# Designing an antibody against a bacterial GFA family protein

The target is a bacterial GFA family protein: MALPKDAITGGCQCGAVRYALEPKPYKIYVCHCLECQKQSASAFGLSMPLKFEDLALEGETAEYVRSTDSGARTRCIFCRQCGTRLYHRSDRSPEFVTIKAGTLDETHSIKPVAHIWVSRKQPWVVLDDDVPAYASQPPDLKGWRDELIGNSGRDK

The starting antibody Fv, numbered sequentially along each chain, is: VH: EVQLVESGGGLVQPGGSLRLSCAASGFTISDYAIHWVRQAPGKGLEWVARIKAKDDQIRYADSVKGRFTISADTSKNTAYLQMNSLRAEDTAVYYCAKEEPYDDYSYVDVWGQGTLVTVSS VL: DIQMTQSPSSLSASVGDRVTITCRASQDIIRDGDDNLAWYQQKPGKAPKLLIYWIDNLQSGVPSRFSGSGSGTDFTLTISSLQPEDFATYYCQQHHNMRLTFGQGTKVEIK

Every structure and binding outcome here is a computational prediction, not a measurement.

## CDR-L3, CDR-H3 and their neighbours

How do light-chain Y53W and H96R affect the starting design? It probably binds far more weakly. Light-chain H96 hydrogen-bonds to the target's D69, while framework Y53 makes no lasting contact. Arginine might seem to suit an aspartate, but this design cannot be placed reliably, leaving the cause open.

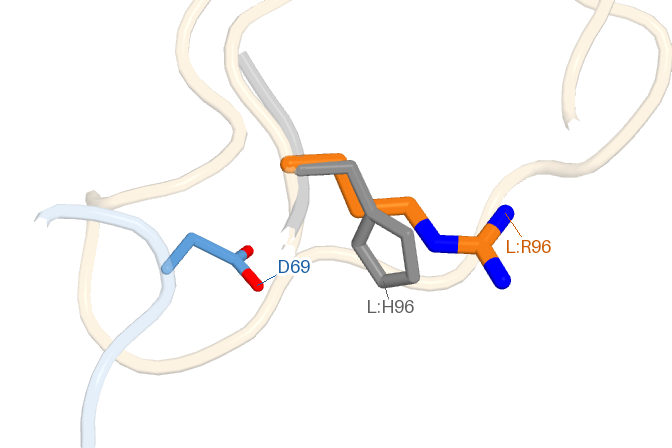
Light-chain H96R near target D69, overlaid on the parent's pose, with the old side chain gray, the new orange and the target blue. Here and below, any dashes link polar atoms that lie close in one sampled model; only those that persist from model to model count as bonds in the text.

Is binding stronger or weaker with heavy-chain R50N and Y105K plus light-chain R31L and D32R? Much weaker, by prediction. In the parent, heavy-chain R50 and Y105 hydrogen-bond to target S70 and Q137 respectively, and light-chain D32 forms a salt bridge with target R66. No dependable pose emerges; putting arginine opposite arginine may contribute.

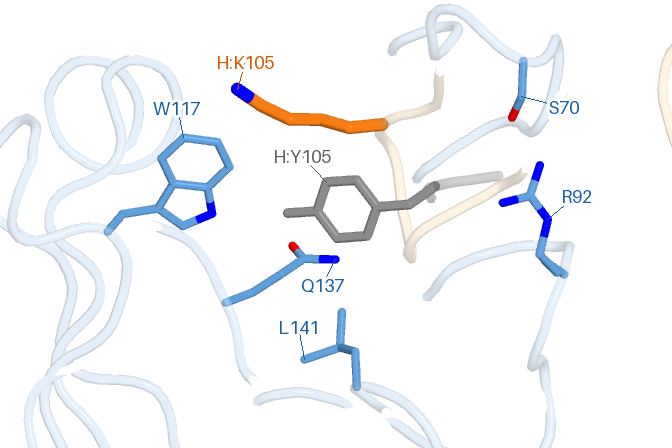
Heavy-chain Y105K with target S70, R92, W117, Q137 and L141.

Are heavy-chain E99K and light-chain N57A and N97T an improvement or a regression? A large predicted regression, with no clear binding mode. Heavy-chain E99 and light-chain N57 only graze the target, and light-chain N97 bonds to target D69 through its backbone. These contacts do not explain the loss.

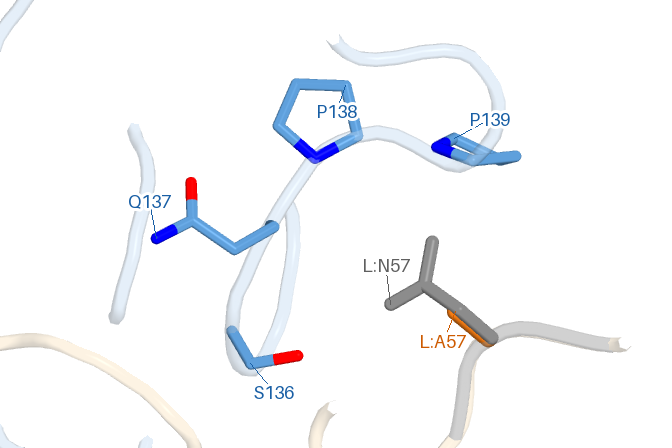
Light-chain N57A near target S136 through P139, overlaid on the parent's pose.

How do heavy-chain D104Y and S106H with light-chain R31T and H96Y compare with the parent? They probably underperform it badly, and the pose is uncertain. Heavy-chain D104 nestles against target T68 and A72 and hydrogen-bonds to T74 and S90. Tyrosine may not fit there, though the light-chain H96 bond to target D69 is also at risk.

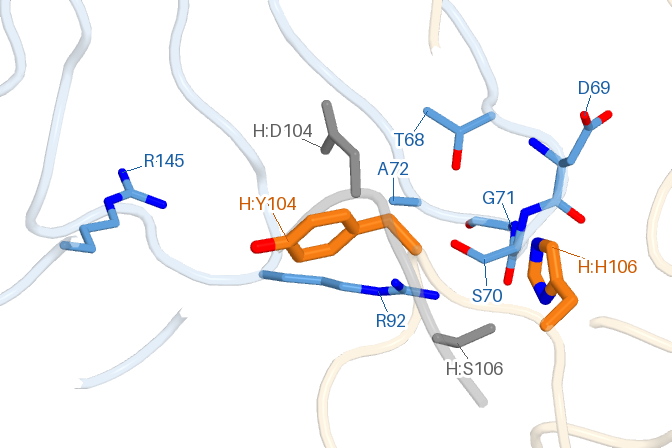
Heavy-chain D104Y and S106H near target T68 through A72, R92 and R145, overlaid on the parent's pose.

## CDR-L1 and the surrounding loops

Do light-chain D32I, G33R, W54I and H95Y strengthen or weaken binding? They are predicted to weaken it sharply, leaving no trustworthy pose. Isoleucine cannot reproduce light-chain D32's salt bridge to target R66, and offers less surface than light-chain W54, which lies against target Q137 and L141. Either loss could matter, as could the added bulk elsewhere.

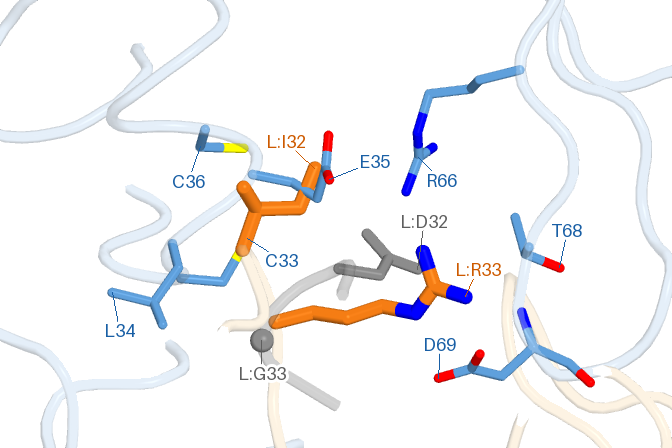
Light-chain D32I and G33R near target C33 through C36, R66, T68 and D69, overlaid on the parent's pose.

Is heavy-chain S106G with light-chain D34A and H96Y a step forward or back? A long step back in the predictions, with no settled placement. Light-chain D34 rests against target W117, and light-chain H96 bonds to target D69. Replacing this histidine keeps accompanying losses, but always alongside other mutations.

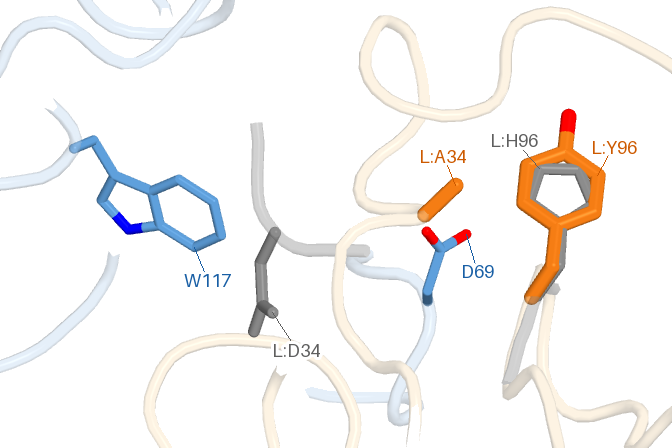
Light-chain D34A and H96Y near target D69 and W117, overlaid on the parent's pose.

What do heavy-chain D55A and Y102W do to binding? The design probably falls far below the parent, and its pose is unclear. Heavy-chain D55 has no steady partner, whereas Y102 hydrogen-bonds to the backbone of target L141 and K142. Tryptophan lacks tyrosine's hydroxyl, making it the likelier culprit.

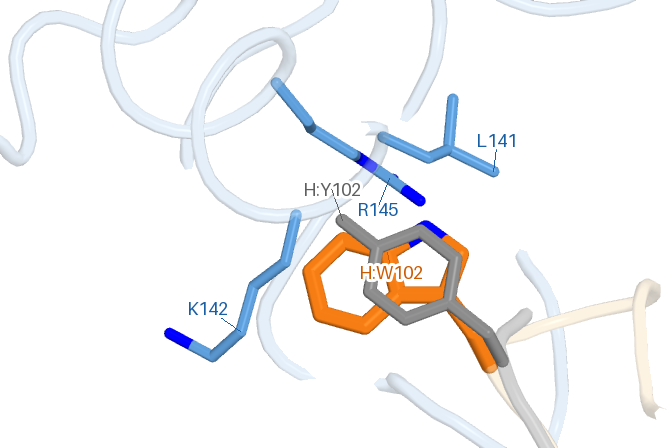
Heavy-chain Y102W near target L141, K142 and R145, overlaid on the parent's pose.

Stronger or weaker: heavy-chain E99S with light-chain I30L, D34Y and M98V? Far weaker, as modelled, with no reliable pose. A tyrosine at light-chain 34 could crowd target W117. Light-chain M98 touches target G71 and shares a backbone bond with D69, which branched valine might disturb.

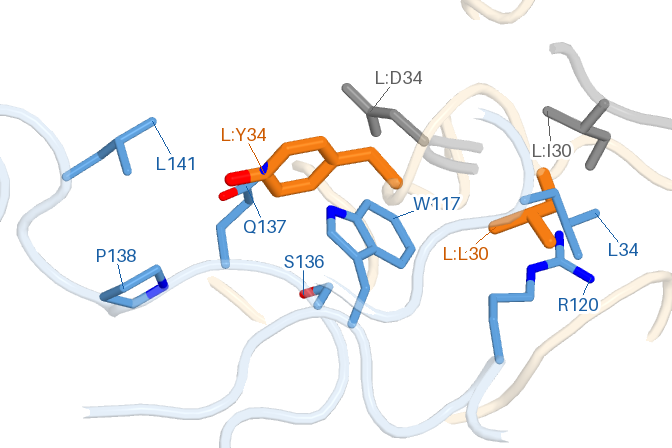
Light-chain D34Y and I30L near target residues including L34, W117 and R120, overlaid on the parent's pose.

## Around the target's R92 and Q137

Are heavy-chain P101F and light-chain I30L an improvement or a regression? A predicted improvement, and this design becomes the parent. Heavy-chain F101 keeps proline's contact with target R92 and also reaches S70. Light-chain L30 settles against target W117, where isoleucine only brushed nearby residues.

Heavy-chain Y102 also gains contact with target R145, while light-chain D32 loses its salt bridge. Better nonpolar packing plausibly explains the gain, although I30L also appeared in the previous design, so it guarantees nothing.

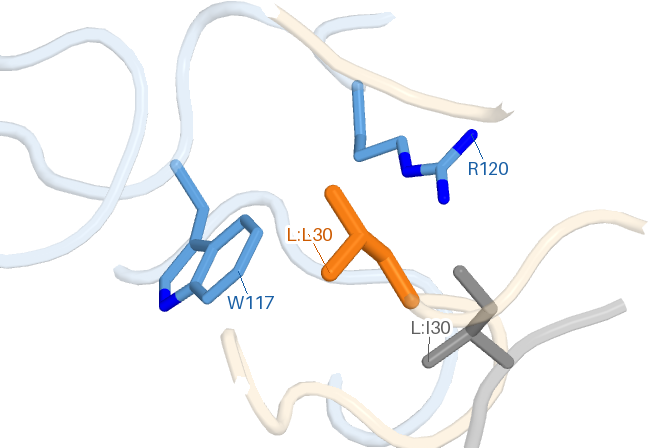
Light-chain I30L near target W117 and R120, with the old binder overlaid on the new pose.

How do heavy-chain S106G and light-chain N57V fare against this new parent? They probably underperform it by a wide margin, with no convincing pose. Both original residues only skim the target, so contacts offer little explanation. Glycine may loosen CDR-H3, or valine may suit its surroundings poorly.

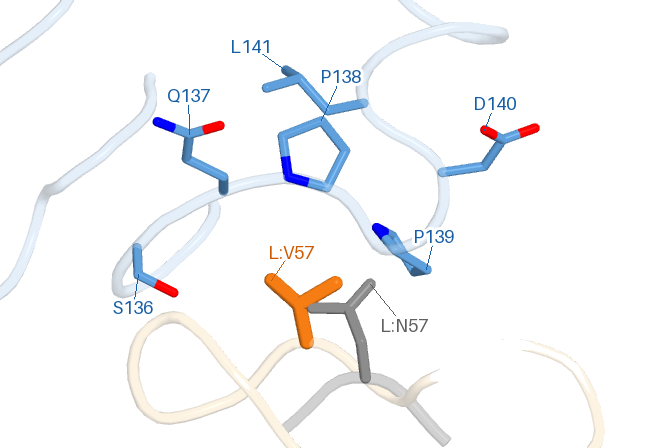
Light-chain N57V with target S136 through L141.

Is binding stronger or weaker with heavy-chain Y105A and light-chain N36Q? Weaker, by prediction. Alanine gives up tyrosine's hydrogen bond and packing with target Q137, and neighbouring heavy-chain D104 loses a backbone bond to target T68. Light-chain 36 remains marginal either way, so the missing aromatic side chain is the likelier cause.

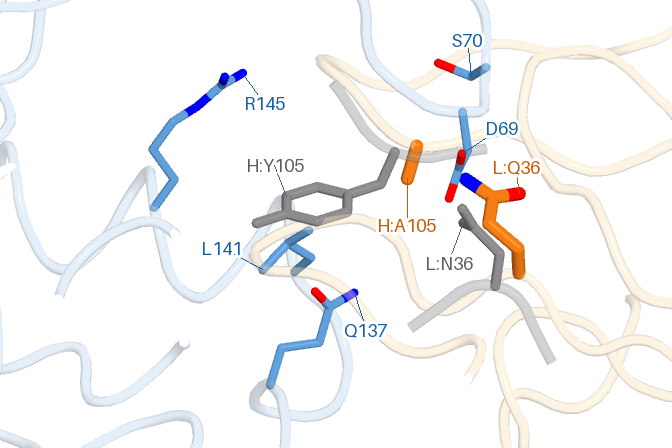
Heavy-chain Y105A and light-chain N36Q with target D69, S70, Q137, L141 and R145.

## Charged positions in both chains

Do heavy-chain K52N and D55E with light-chain G33E and H95M mark an improvement or a regression? A predicted improvement, making this the next parent. Where glycine hardly met the target, light-chain E33 lies against target Y29, C31 and I116, hydrogen-bonds to Y29, and forms a salt bridge with R145. Its backbone bonds to target W117 and Q137.

Heavy-chain E55 now reaches target R92 with a salt bridge, while N52 only brushes it. Light-chain M95 trades a hydrogen bond for packing against target D69 and S70. Longer acids suit these target arginines, but no mutation is tested alone.

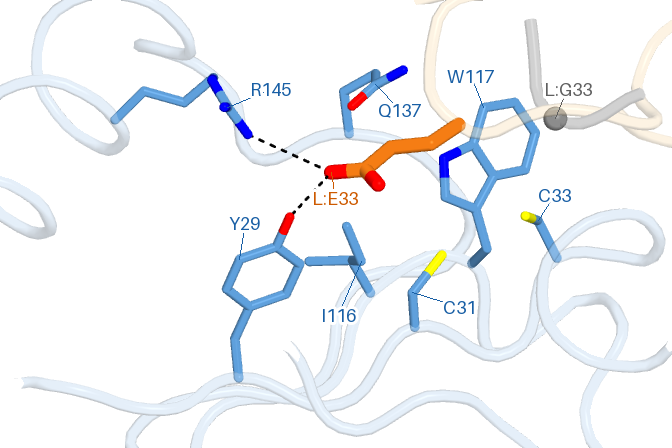
Light-chain G33E with target Y29, C31, C33, I116, W117, Q137 and R145.

How do heavy-chain Y32D and D103G with light-chain Y53M compare with the parent? They probably outperform it, and are carried forward. Heavy-chain G103 keeps the backbone bond to target R92 but drops the bond to S93. The other mutated positions make no steady contact before or after.

Elsewhere, light-chain I29 and W54 gain backbone bonds to target R120 and S136 respectively, while heavy-chain E55 loses its salt bridge and light-chain N57 its bond to target L141. The benefit may be indirect, perhaps from loops resettling.

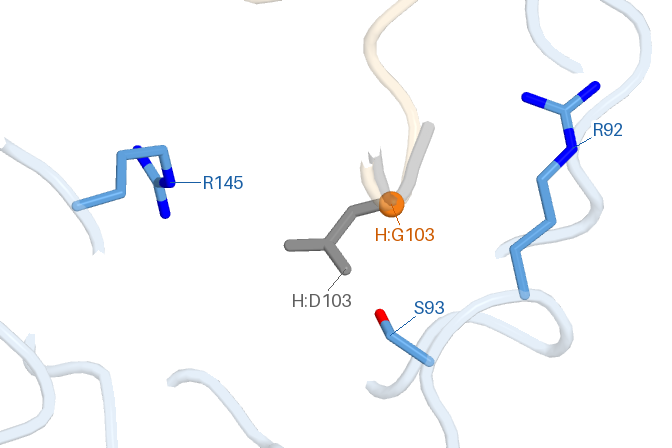
Heavy-chain D103G with target R92, S93 and R145.

Stronger or weaker: heavy-chain D104E with light-chain L30S and D34L? Much weaker, in the computed comparison. Heavy-chain E104 keeps the bond to target T74 but loses S90 and T68, suggesting that length matters as well as charge. Light-chain S30 gives up target W117 and a backbone bond to R120, and L34 loses target T68. Neighbouring CDR-L1 backbone bonds also disappear.

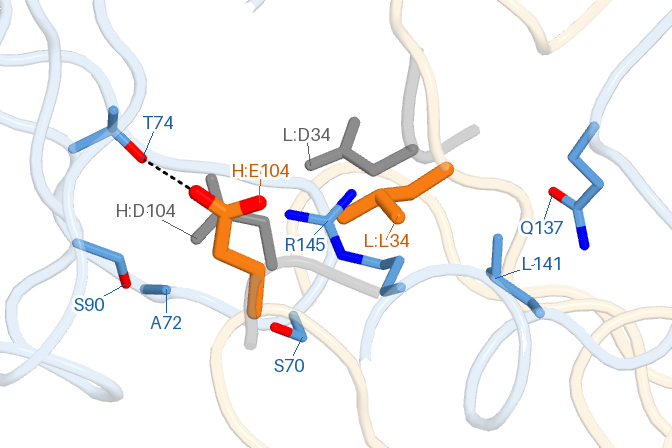
Heavy-chain D104E and light-chain D34L with target residues including S70, A72, T74 and S90.

## The interface as a whole

The best design carries heavy-chain Y32D, K52N, D55E, P101F and D103G with light-chain I30L, G33E, Y53M and H95M. It is predicted to bind far better than the start, with a confidently modelled interface.

Its sequence is: VH: EVQLVESGGGLVQPGGSLRLSCAASGFTISDDAIHWVRQAPGKGLEWVARINAKEDQIRYADSVKGRFTISADTSKNTAYLQMNSLRAEDTAVYYCAKEEFYGDYSYVDVWGQGTLVTVSS VL: DIQMTQSPSSLSASVGDRVTITCRASQDILRDEDDNLAWYQQKPGKAPKLLIMWIDNLQSGVPSRFSGSGSGTDFTLTISSLQPEDFATYYCQQMHNMRLTFGQGTKVEIK

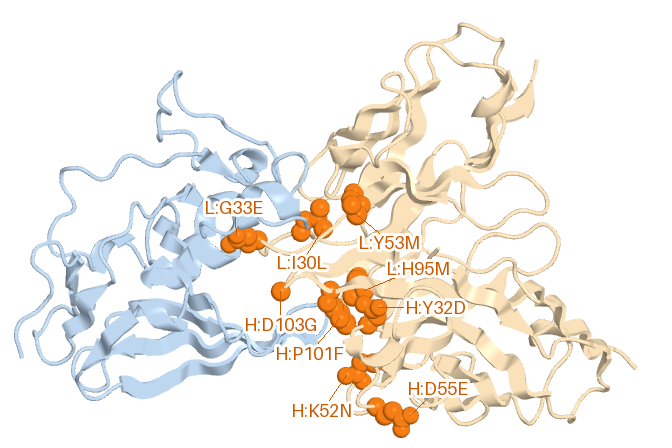
The final complex, with the target pale blue, the binder pale orange and side chains changed from the start as orange spheres.

On the heavy chain, the predictions favor a short acid at 104 for target T74 and S90, tyrosines at 102 and 105 along the target's L141–D146 helix, and phenylalanine at 101 against target R92. Position 103 can manage with a backbone bond alone.

On the light chain, they favor leucine at 30 against target W117, aspartate at 32 for target R66, glutamate at 33 for target Y29 and R145, and tryptophan at 54 against target Q137 and L141. Histidine at 96, flanked by methionines at 95 and 98, holds the target's D69–G71 loop.

They argue against enlarging heavy-chain D104, replacing those tyrosines, putting arginine at light-chain 32 or 33, or altering light-chain D34 and H96. Even marginal contacts such as heavy-chain S106 and light-chain N57 deserve caution. Because every design combines mutations, each preference remains an inference.